The target was a DUF4232 domain-containing protein from Longispora.

Target sequence: MLVGAFYACSDPSSPKKTGAVKTTASTPDAVPSTASPSAPAPSGTPSPVPGQGAVTPCTDDEISVTVRTDRDPVPSAAFLRIFIKIKNTSARTCSRDLGADAQEAQIKQGEKRIWSSDDCNALHGTNVVSLAPNTDGQEFFTDWNTTSSSPSTCKEGRALVEQGSYQVFGRLGTKMSAPANFRVS

Starting minibinder sequence: DNRFLAYYPELGQGMAGPYRIEGDKIIFFINDNLSIEVDLEEFLSAPDSVEKEGYIFLKEYLQ

Folding the sequences together gives this model.
């Protein structure tokens, strides 16, 4: 599992995993045999559920997507942690895919796209969940190392961005957050 | 703030959320429908993280 190392590899948290001990975290197989609660009810009995029967997808107007950074400014060549928070702002329970395929963090300078979490070794996955109303939402994060990217620049040597002011956006499917401003120093 | 950081490798995601310590357990609130309990002594005695139910809860980033 390399995801954890990627997220923290350049920090003082480069703990030599000599004692990684090979704990068997790589076999999380206990759950897949359990019936998925997201599976539709057995279709043979589509009883009208009292109240909010079938869960339908959340619209973009029913979802709040907000973005923030863990610090401002971020020093050049350090890591910036970007949080995307997703909240159902409606009065009904609705479903939405919150998986990695649906999420993206984008960094821009003016109209120029500087970096995207979808570039290169992007994480993949789907995760359709039911979102209850009136909750604090769910928060996800990804890390940025102050380099630029494009879909075709995944080779070694992606350039550090220049010092200055930038904006980050979070995306969930077709819904885009307002920008959060930050600086690279 | 009582917030945790965790990785969920099956969904390829890092996530954050609230936690509470109640008695001898720490409770991580993953989403509206799911919380995960870990024995507090087990969590405190782990070197870096505790894996449970596919989530890897990071010890040194509790806020």

Every effect reported here rests on a model's assessment of a predicted interface, so structures and outcomes alike were computed rather than measured.

The first candidate changed binder Tyr61 to Glu, and its predicted affinity was higher than that of the starting design. Neither side chain made a steady contact with the target from this loop position, so the contacts did not explain the gain. The Glu61 design became the incumbent.

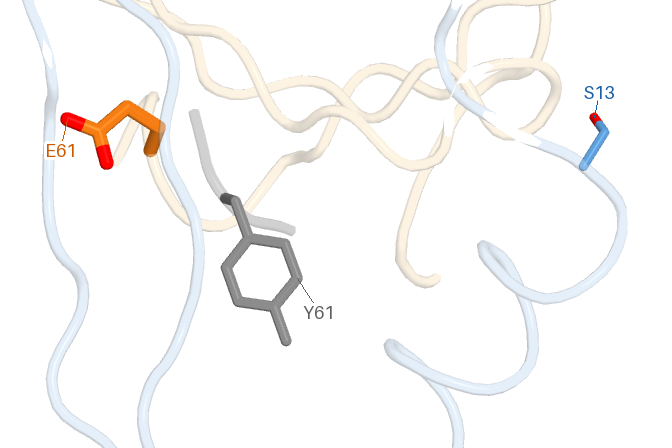
Binder Tyr61 to Glu near target Ser13, with the old side chain in gray, the new one in orange and target residues in blue. These views use one predicted model apiece and draw its polar contacts as dashes; the text follows the consensus of the predictions, so the two can differ.

Met15 to Lys, in the binder's second strand, was predicted to be harmless. The pose shifted, but lysine packed against target Phe140 as methionine had. Its long hydrocarbon stem probably stood in for methionine against the aromatic ring, with no evident benefit from the added charge. The incumbent kept Met15.

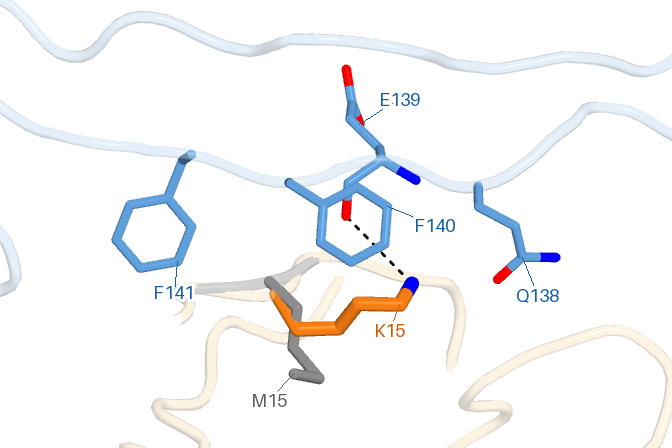
Binder Met15 to Lys, with target Gln138, Glu139, Phe140 and Phe141.

Changing binder Asp32 to Thr was predicted to destabilize the complex. From its loop, the aspartate had rested against target Ala132 and hydrogen bonded to that residue's backbone. In the altered pose, threonine kept the packing but lost the bond, which suggested that its short, branched side chain was a poor replacement for the carboxylate. Asp32 stayed.

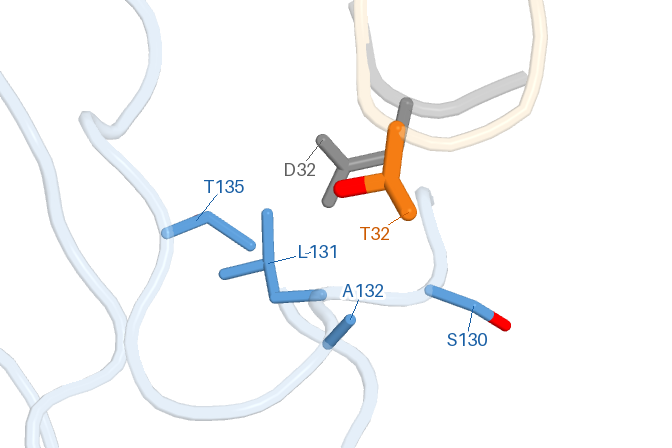
Binder Asp32 to Thr, with target Ser130, Leu131, Ala132 and Thr135.

With Asp32 to Gly, predicted affinity was lower than the incumbent's. The binder moved, both the hydrogen bond and the packing at target Ala132 disappeared, and glycine only grazed Ala132 and Thr135. Together with the threonine result, this implied that the position benefited from a side chain able to reach polar partners in this target loop. The substitution was dropped.

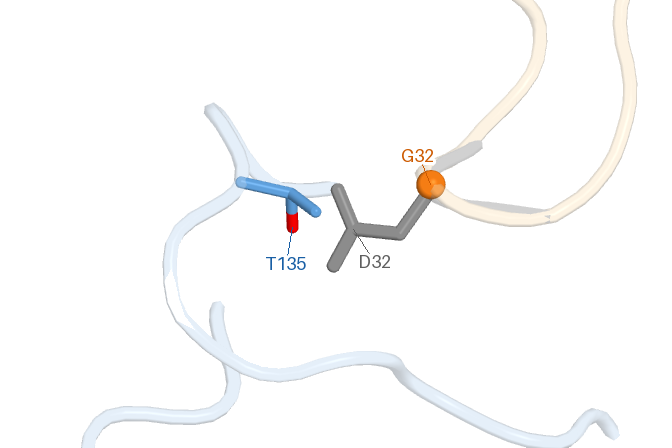
Binder Asp32 to Gly beside target Thr135, with the old binder laid onto the new pose.

Gly12 to Ile, in the binder's second strand, was predicted to be harmful. Isoleucine packed against target Leu123, which glycine had only brushed, but the pose changed and binder Asp32 lost its hydrogen bond to the backbone of target Ala132. The added bulk may have displaced the binder, costing more than the new hydrophobic contact returned. Gly12 was retained.

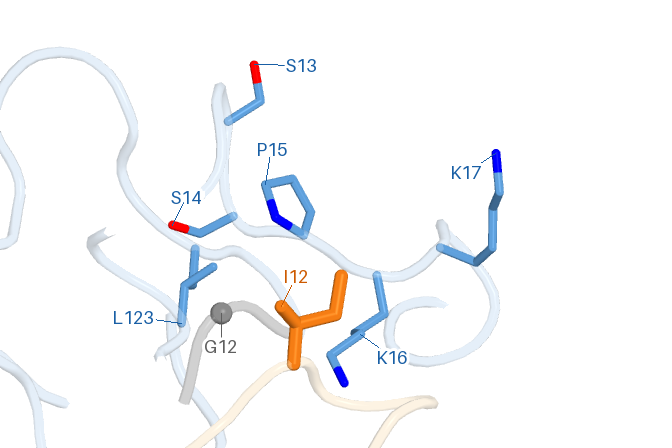
Binder Gly12 to Ile, with target Leu123 and the stretch from Ser13 to Lys17.

The substitution of binder Pro9 to His was predicted to stabilize the complex. Proline had made only a glancing contact with target Cys9, and histidine had no steady partner. The pose shifted, however, and nearby binder Leu11 gained packing against target Gly125. Any benefit was probably indirect, with the loop settling differently once proline's ring no longer constrained its backbone. His9 joined Glu61 in the incumbent.

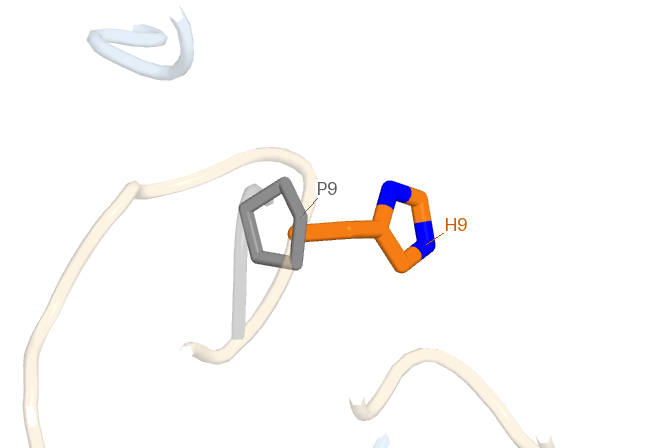
Binder Pro9 to His, with the old binder laid onto the new pose and no target residue close enough to draw.

Predicted affinity was lower when binder Met15 was changed to Ala. Methionine had lain against target Phe140, whereas alanine, in a shifted pose, just skimmed Glu139, Phe140 and Phe141. A methyl group was apparently too short to supply the packing that both methionine and lysine had provided. The incumbent was unchanged.

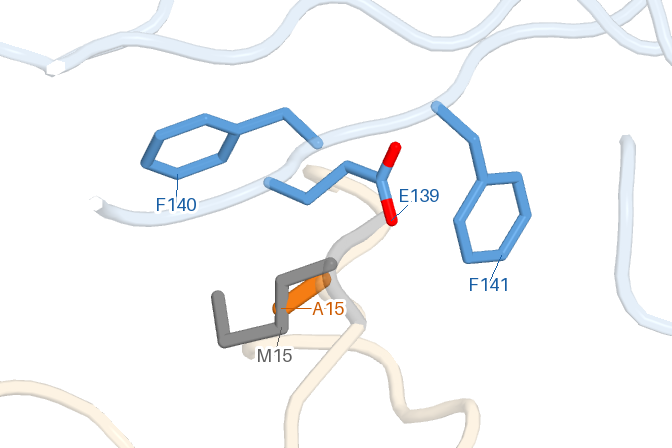
Binder Met15 to Ala beside target Glu139, Phe140 and Phe141, with the old binder laid onto the new pose.

Glu10 to Lys, a charge reversal in the binder loop holding His9, was predicted to be helpful. The pose moved, but neither residue had a lasting contact with the target, leaving no direct explanation for the improvement. Lys10 was carried forward.

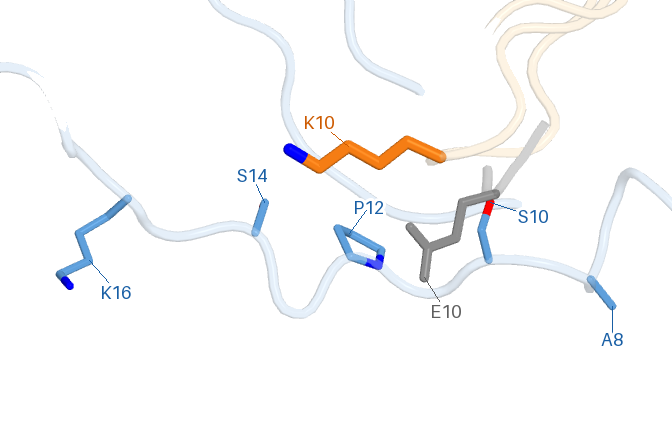
Binder Glu10 to Lys, with target Ala8, Ser10, Pro12, Ser14 and Lys16.

For binder Met15 to Asn, predicted affinity was higher. Asparagine preserved the packing on target Phe140 and added a hydrogen bond to target Gln138, so its compact amide seemed to suit a site with both aromatic and polar neighbors.

The binder also repositioned, with Tyr8 gaining packing on target Asn127 and Leu11 on target Gly99. At the same time, binder Arg3 came close to the similarly charged target Arg68, and binder Asp32 lost both of its contacts with target Ala132. The gain therefore could not be assigned to the new bond alone, and the Ala132 contacts were evidently dispensable in this pose. The incumbent took up Asn15.

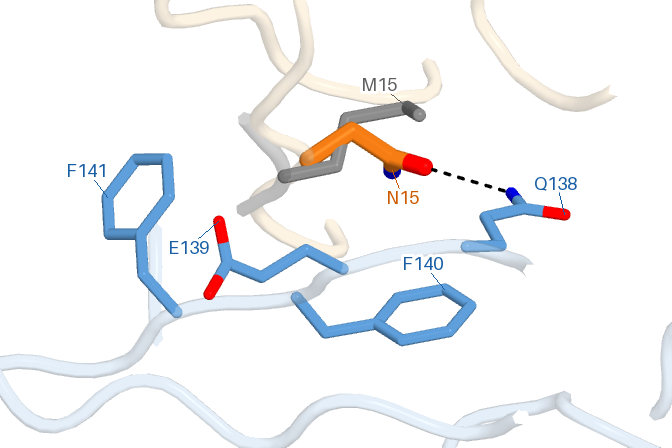
Binder Met15 to Asn beside target Gln138, Glu139, Phe140 and Phe141, with the old binder laid onto the new pose.

Shortening binder Leu5 to Val, in the first strand, left predicted affinity about the same. Leucine had packed against target Arg81, Phe83 and Phe141, while valine, after a change of pose, reached only Phe141. A smaller hydrophobic residue that still met this ring appeared sufficient. With nothing gained, Leu5 remained.

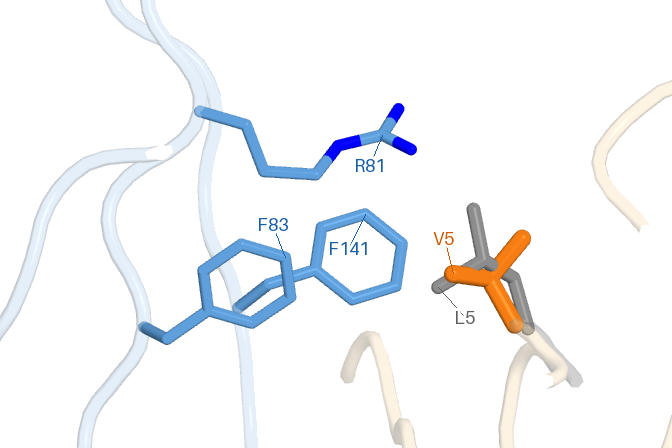
Binder Leu5 to Val, with target Arg81, Phe83 and Phe141.

Ile30 to Asn, in the binder's third strand, was predicted to be very harmful. Isoleucine had packed against target Gln138, but the candidate could not be placed on the target with confidence, so its contacts were unknown. Replacing a hydrophobic residue that favors strands with a polar one may have disturbed the binder's own fold as well as that contact. The incumbent kept Ile30.

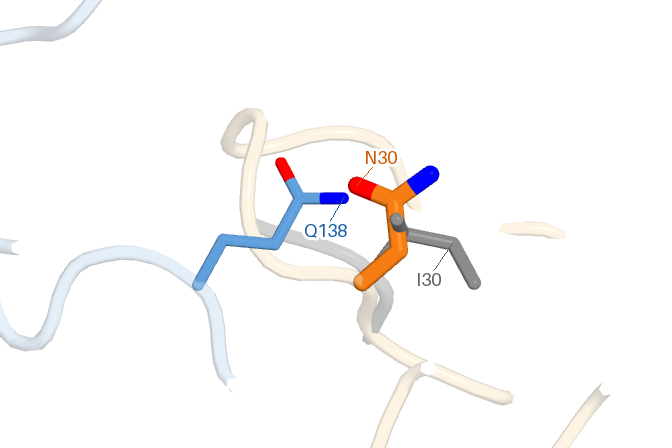
Binder Ile30 to Asn beside target Gln138, with the variant laid onto the earlier design's pose.

The candidate carrying Asn33 to Ala was predicted to be neutral. This binder loop residue had hydrogen bonded to the backbone of target Ser130, and alanine made no steady contact in the shifted pose. The bond probably contributed little overall, as can happen when water satisfies the same polar groups equally well. Asn33 was left in place.

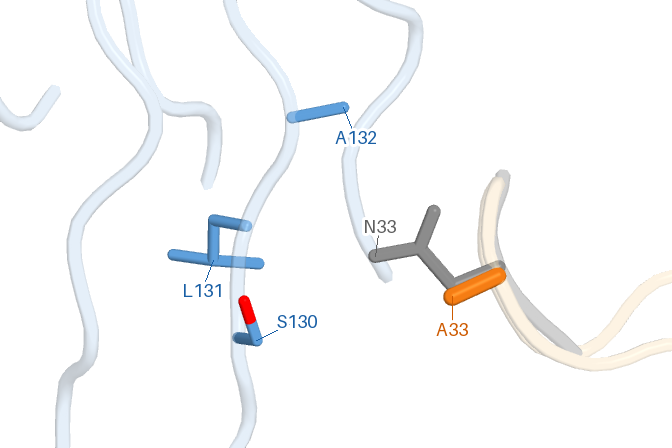
Binder Asn33 to Ala, with target Ser130, Leu131 and Ala132.

Binder Asn15 to Arg was predicted to destabilize the complex. Arginine kept the hydrogen bond to target Gln138 and the packing on Phe140, and added a bond to the backbone of Glu139. Yet the pose shifted, and binder Tyr8 lost its packing on target Asn127, while binder Asn31 and Asn33 lost their hydrogen bonds to target Gln138 and Ser130, respectively. The larger side chain seemed to make its local contacts at the expense of the wider fit. Asn15 stayed.

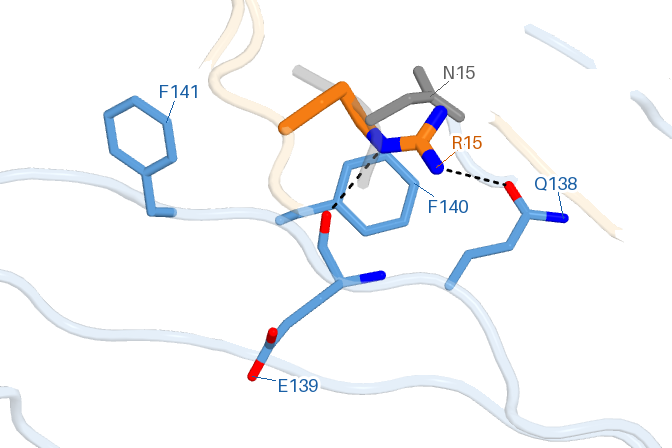
Binder Asn15 to Arg, with target Gln138, Glu139, Phe140 and Phe141.

With Tyr8 to Phe, in the binder's first strand, predicted affinity was far lower. Tyrosine had packed against target Asn127, and the candidate yielded no reliable bound arrangement. Only a hydroxyl had been removed, which suggested that this group mattered near the polar target loop or within the binder itself, although the packing contact alone did not explain so large an effect. Tyr8 was kept.

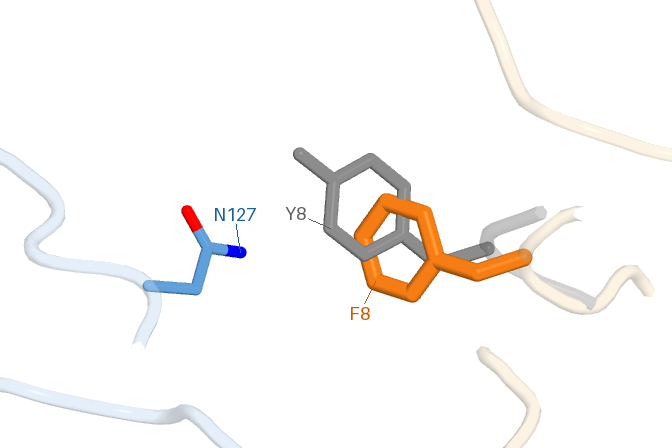
Binder Tyr8 to Phe beside target Asn127, with the variant laid onto the earlier design's pose.

Reverting binder Glu61 to Tyr was predicted to be harmful. In the incumbent, the glutamate now formed a salt bridge with target Arg81, whereas tyrosine made only marginal contact with that residue as the pose shifted. Losing the charge pair was a plausible cause, although the bridge had not been seen when glutamate was introduced and so could not account for that earlier gain. Glu61 remained.

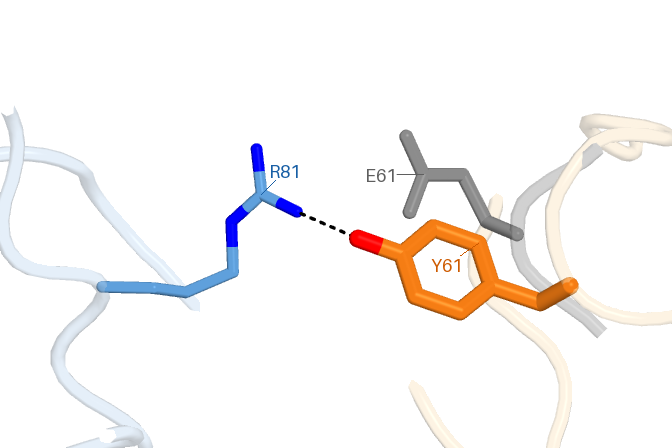
Binder Glu61 to Tyr beside target Arg81, with the old binder laid onto the new pose.

The best design overall combined Pro9 to His, Glu10 to Lys, Met15 to Asn and Tyr61 to Glu. Its predicted affinity was far higher than that of the starting design, and its interface was modelled with confidence.

Final sequence: DNRFLAYYHKLGQGNAGPYRIEGDKIIFFINDNLSIEVDLEEFLSAPDSVEKEGYIFLKEELQ

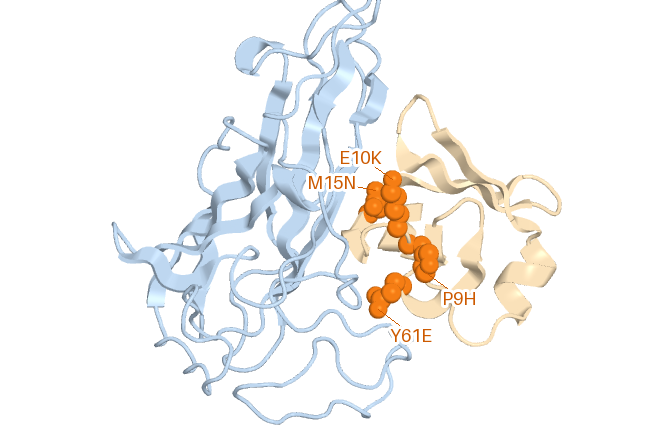
The whole final complex, with the target in pale blue, the binder in pale orange and the side chains that differ from the start as orange spheres.

Taken together, the predictions favored a binder that paired its second strand with the target strand running from Gln138 to Phe141. Binder Gly14 and Ala16 made backbone hydrogen bonds to target Phe141 and Glu139, while binder Gln13 bonded to the backbone of target Leu98 and Arg3 formed a salt bridge with Glu139. Binder Leu5 and Tyr7 covered target Phe141, with valine also tolerated at position 5. Apart from Leu5, these residues were never varied, so their support came from the modelled structures alone.

Among the binder positions tested, the predictions favored a compact amide at 15 to meet target Gln138 and Phe140, hydrophobic isoleucine at 30 against Gln138, and tyrosine at 8 against Asn127. They also preferred aspartate at 32, which in the final design bonded to target Thr135 and the backbone of Asp136, and glutamate at 61 opposite Arg81. His9 and Lys10 were favored without steady contacts of their own, and position 33 tolerated alanine.

The changes most strongly disfavored were asparagine at 30 and phenylalanine at 8, followed by a bulky isoleucine at 12, alanine or arginine at 15, threonine or glycine at 32, and tyrosine at 61. As isoleucine at 12 and arginine at 15 illustrated, an extra local contact did not ensure higher predicted affinity when contacts elsewhere were lost.